Q: The target is a phage tail assembly chaperone-like domain-containing protein from Pseudomonas: MLFSVSTECFYDPKIHEQIPDDAIEVTLEEFQQLSTERNAGKRIVYEGGKLLVMEREPVVLSQEEIEAKERVWRDSAIADAQWLRDRHRDELELGLTTTLTAERFTELLVYLQALRDWPQSASFPEIEERPVSLPWMLKQPL

The starting minibinder is: SDRAKWLQYAVEYLEFILEAVDEGDFEQLYYLLGSMKDYGEMLPGKKPMIDAMFERVRPAIKKGDKAEMRRAANELLARINQ

All structures and binding effects here are computed predictions, not measurements.

What is the net effect of the first step, E27A in the binder?

A: A large predicted loss. Glu27, in helix 2, lies against target Ile127 and forms a salt bridge with target Arg130. Alanine has neither the reach nor the charge, which may explain why no reliable binding arrangement emerges. The start remains the running best.

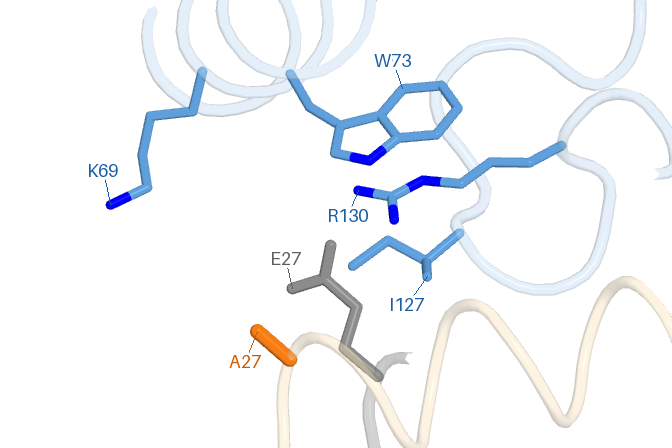
E27A near target Ile127 and Arg130, with the old side chain gray, the new one orange and target residues blue. The close-ups each come from a single predicted structure, whose polar contacts are dashed; the text counts only contacts that most of the models share.

Q: Is D38W bad news for binding?

A: No, predicted binding rises, and this becomes the running best. Both side chains at this helix 2 position touch target Val132. That nonpolar neighbour probably suits tryptophan better than charged aspartate.

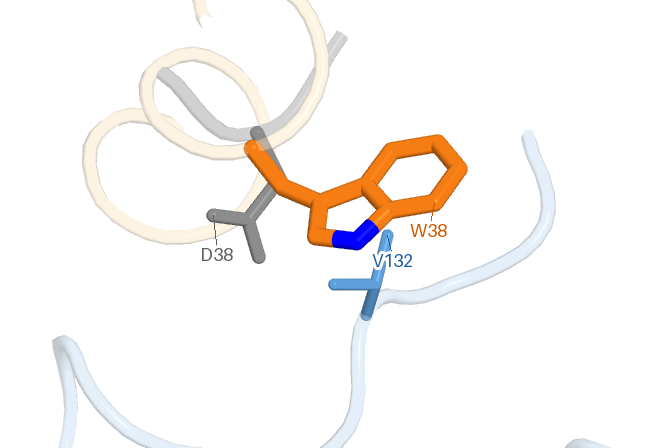
D38W beside target Val132.

Q: Does binding go down with Y9M and W38M together?

A: Yes, sharply in the prediction, so neither is kept. Binder Tyr9, in helix 1, hydrogen-bonds to target Glu107 and rests against target Pro135 and Trp136, while binder Trp38 covers target Val132. The variant cannot be placed reliably, and neither edit can be singled out.

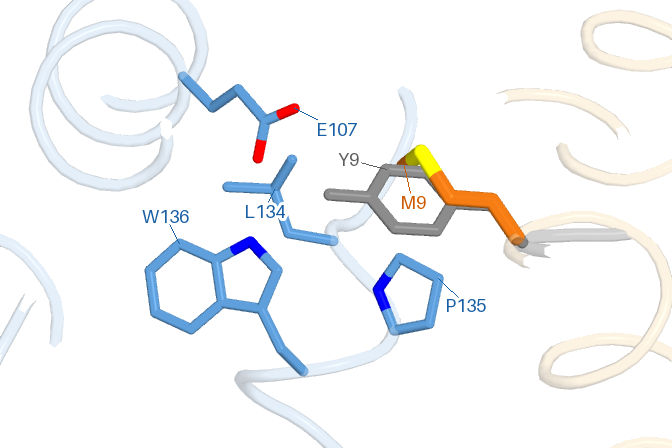
Y9M overlaid on the earlier pose, near target Glu107, Pro135 and Trp136.

Q: What is the net effect of Y31R?

A: A large computed loss, so binder Tyr31 stays. From helix 2 it contacts the target's Trp73, Arg130 and Ser133, and hydrogen-bonds to the target's Tyr111 and Pro131 backbone. The new arrangement is uncertain, but arginine plausibly loses the ring's fit and brings positive charge near target Arg130.

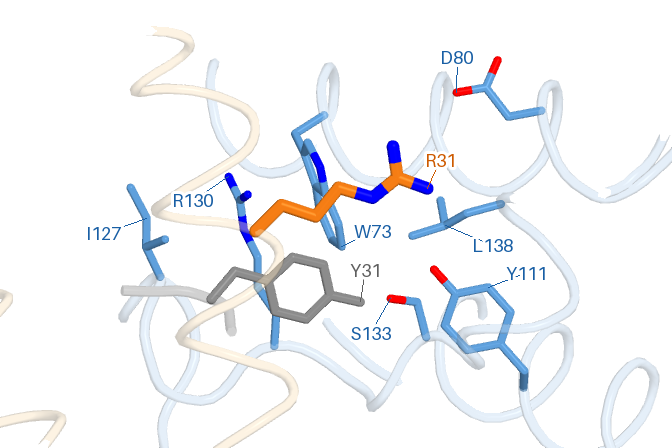
Y31R among target Trp73, Tyr111, Arg130 and Ser133.

Q: Is K5E with E27L bad news?

A: Yes, predicted binding suffers badly, and both are dropped. Binder Lys5, in helix 1, pairs with target Glu103 and Glu107, which glutamate would likely repel. Leucine at 27 cannot form a salt bridge to target Arg130. No dependable complex emerges, and this step does not separate the two effects.

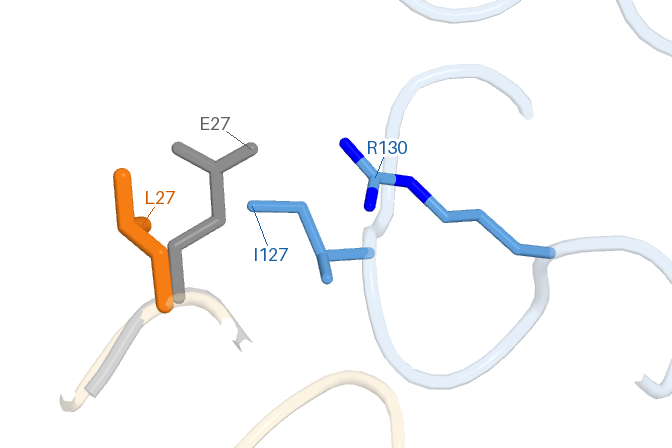
E27L overlaid on the earlier pose, beside target Ile127 and Arg130.

Q: Does binding go down with E27L alone?

A: Yes, it is predicted to fall steeply, so binder Glu27 stays. Leucine only grazes target Ile127 and loses the bridge to target Arg130. Binder Ser35 also loses its hydrogen bond to the target's Ser133 backbone, and new contacts elsewhere do not compensate. With alanine also faring poorly, the negative charge seems important.

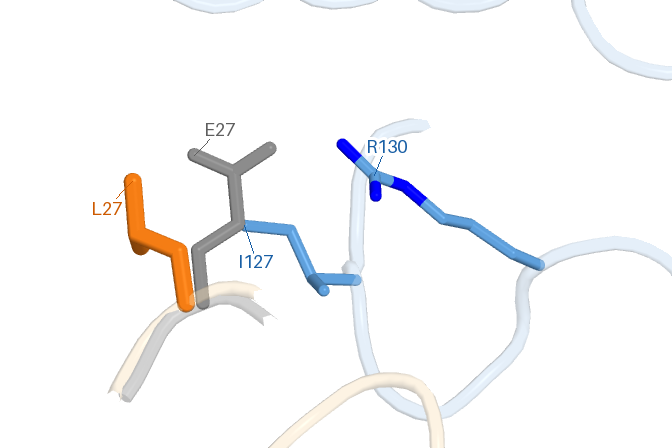
E27L beside target Ile127 and Arg130.

Q: What is the net result of F16I with G34H?

A: A large predicted loss, and neither is kept. Binder Phe16, in helix 1, lies against target Pro135, Leu138 and Lys139, while binder Gly34, in helix 2, just brushes target Glu128. Isoleucine may fit poorly or histidine may crowd the interface, but without a trustworthy structure the cause stays open.

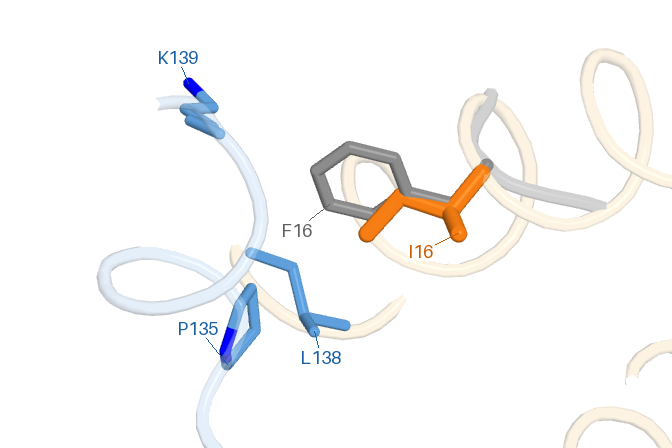
F16I overlaid on the earlier pose, near target Pro135, Leu138 and Lys139.

Q: Does Y9I spell trouble?

A: Yes, modelled binding suffers greatly, so binder Tyr9 stays. The variant's placement is uncertain. Isoleucine cannot hydrogen-bond to target Glu107, and its branched shape may replace the flat ring poorly against target Pro135 and Trp136.

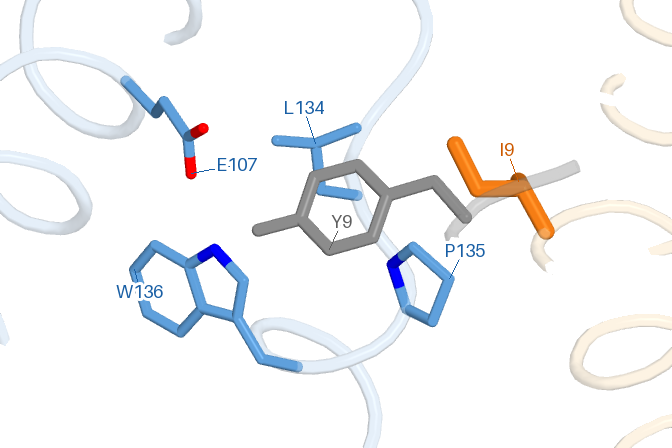
Y9I near target Glu107, Pro135 and Trp136.

Q: Does binding drop after E27A with Y31M?

A: Yes, heavily in the prediction, and both are discarded. They remove helix 2's charge partner for target Arg130 and its ring against target Trp73, and no convincing complex results. E27A is already damaging alone, so methionine's share is unknown.

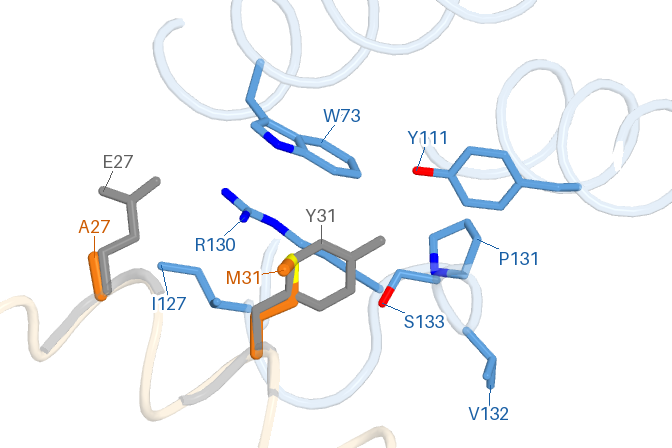
Y31M and E27A overlaid on the earlier pose, near target Trp73, Tyr111, Ile127 and Arg130.

Q: What is the net effect of W38V with F54R?

A: A predicted gain, giving a new running best. Binder Val38 keeps the contact with target Val132. In helix 3, binder Phe54 has no stable target contact, whereas arginine forms a salt bridge with target Glu128. Binder Trp6, Tyr9 and Tyr13 also settle against target Leu134, though some other packing is lost. The bridge plausibly helps, but neither edit is isolated.

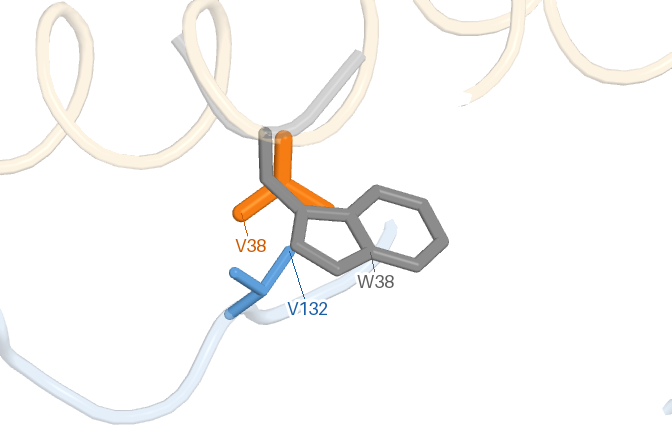
W38V beside target Val132.

Q: Is D2E bad news?

A: No, the prediction is neutral, and binder Asp2 stays. Either residue at this helix 1 position puts a negative charge near target Glu103, so any repulsion presumably persists.

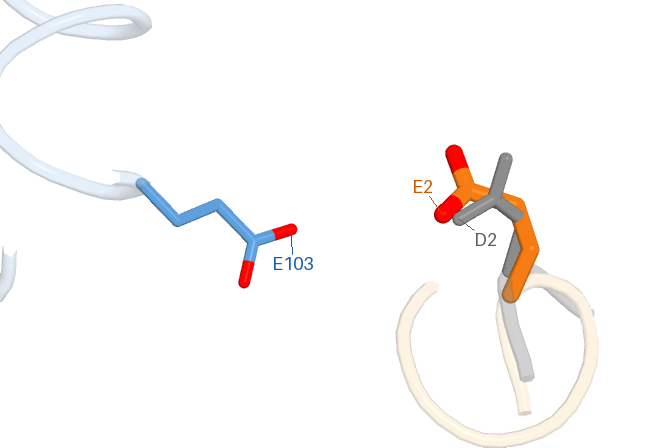
D2E near target Glu103.

Q: Does binding go down with F16L?

A: No, predicted binding stays about level, and the running best keeps Phe16. Leucine touches the same target residues, Pro135, Leu138 and Lys139, suggesting that this site needs nonpolar bulk but not necessarily a ring.

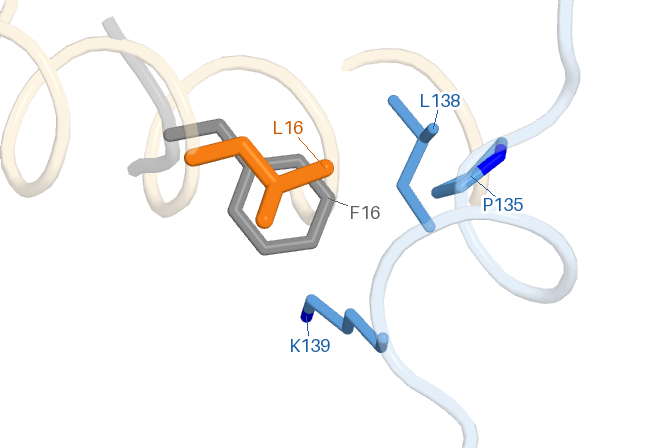
F16L against target Pro135, Leu138 and Lys139.

Q: On balance, what does Y39A do?

A: It improves predicted binding and joins the running best. Binder Tyr39, in helix 2, touches target Val132 and Leu134 and hydrogen-bonds to the target's Ser133 backbone, while alanine makes no lasting contact. Binder Tyr31 gains a bond to that backbone. However, binder Tyr9 loses its contacts with target Glu107 and Trp136, and binder Tyr13 its bond to the target's Ser133 side chain. The contacts do not readily explain the gain.

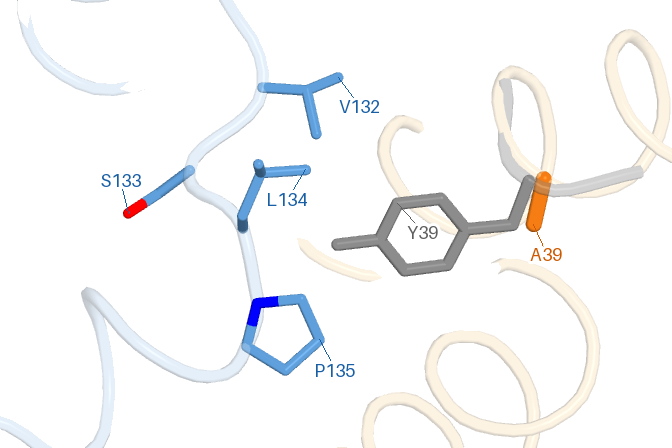
Y39A near target Val132, Ser133 and Leu134.

Q: Is K5Q with Y13K bad news?

A: Yes, computed binding suffers severely, and neither is kept. Glutamine lacks the charge that pairs with target Glu103 and Glu107. Lysine replaces a helix 1 tyrosine that rests on target Pro135 and Leu138 and bonds to the target's Ser133 backbone. Either loss could matter, and the variant has no reliable placement.

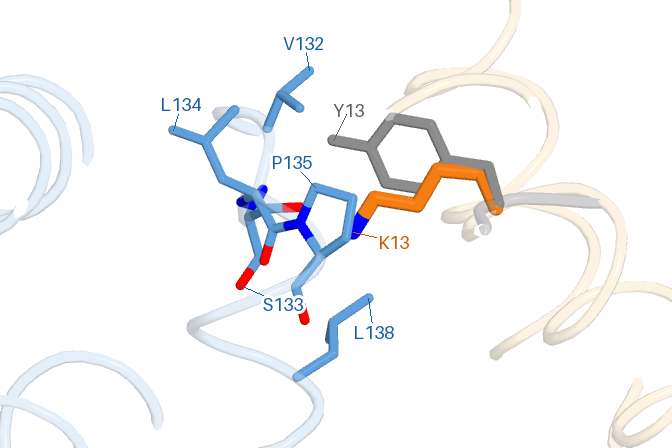
Y13K overlaid on the earlier pose, near target Ser133, Pro135 and Leu138.

Q: Does binding fall with Y13W?

A: No, it is expected to hold roughly steady, and binder Tyr13 stays. Tryptophan keeps the contact with target Pro135 and the bond to the target's Ser133 backbone, trading target Leu138 for Val132 and Leu134. Either aromatic hydrogen-bond donor appears to serve.

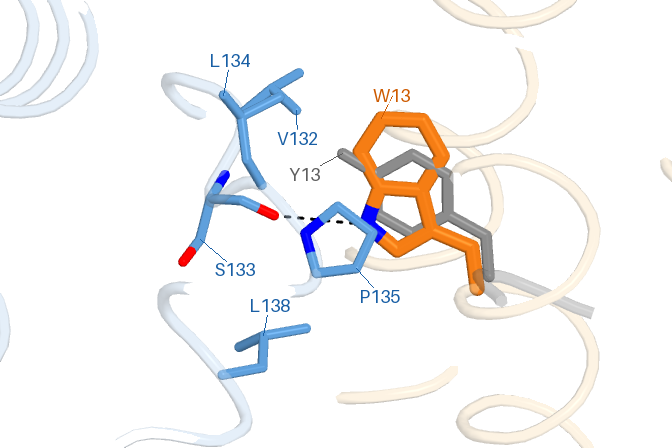
Y13W among target Val132, Ser133, Leu134, Pro135 and Leu138.

Q: What is the net effect of N81Q?

A: Essentially none is predicted, so binder Asn81 stays. It sits in a loop near the chain's end, where neither amide side chain makes steady contact with the target.

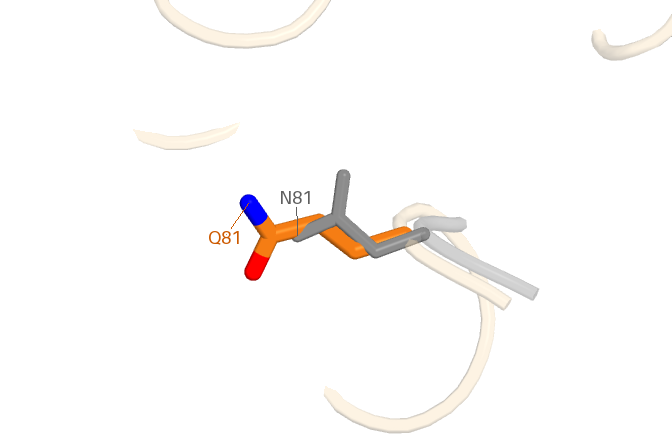
N81Q, with no target residue close enough to be drawn.

Q: Which design is best overall, and what does this target want from a binder?

A: The best carries D38V, Y39A and F54R relative to the start. It is predicted to bind far better, with a confidently modelled interface: SDRAKWLQYAVEYLEFILEAVDEGDFEQLYYLLGSMKVAGEMLPGKKPMIDAMRERVRPAIKKGDKAEMRRAANELLARINQ

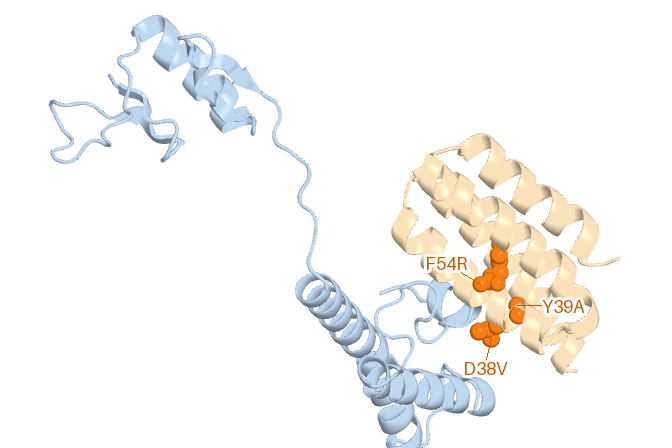
The final complex, with the target pale blue, the binder pale orange and side chains that differ from the start as orange spheres.

The predictions favor aromatic and nonpolar side chains along the target's stretch from Pro131 to Leu138. On the binder, that means tyrosine at 9 and 31, tyrosine or tryptophan at 13, phenylalanine or leucine at 16, and valine or tryptophan at 38. At 39, alanine is preferred to tyrosine despite touching less.

Around this core they favor complementary charges. Binder Glu27 with target Arg130 has the clearest support. The modelled interface also pairs binder Lys5 with target Glu103 and Glu107, binder Glu12 with target Lys139, binder Lys37 with target Glu129, and binder Arg54 and Arg58 with target Glu128.

They disfavor alanine or leucine at binder position 27, isoleucine at 9 and arginine at 31. Removing the positive charge at 5, or placing lysine at 13, isoleucine at 16 or histidine at 34, also looks risky, though that evidence comes only from paired edits.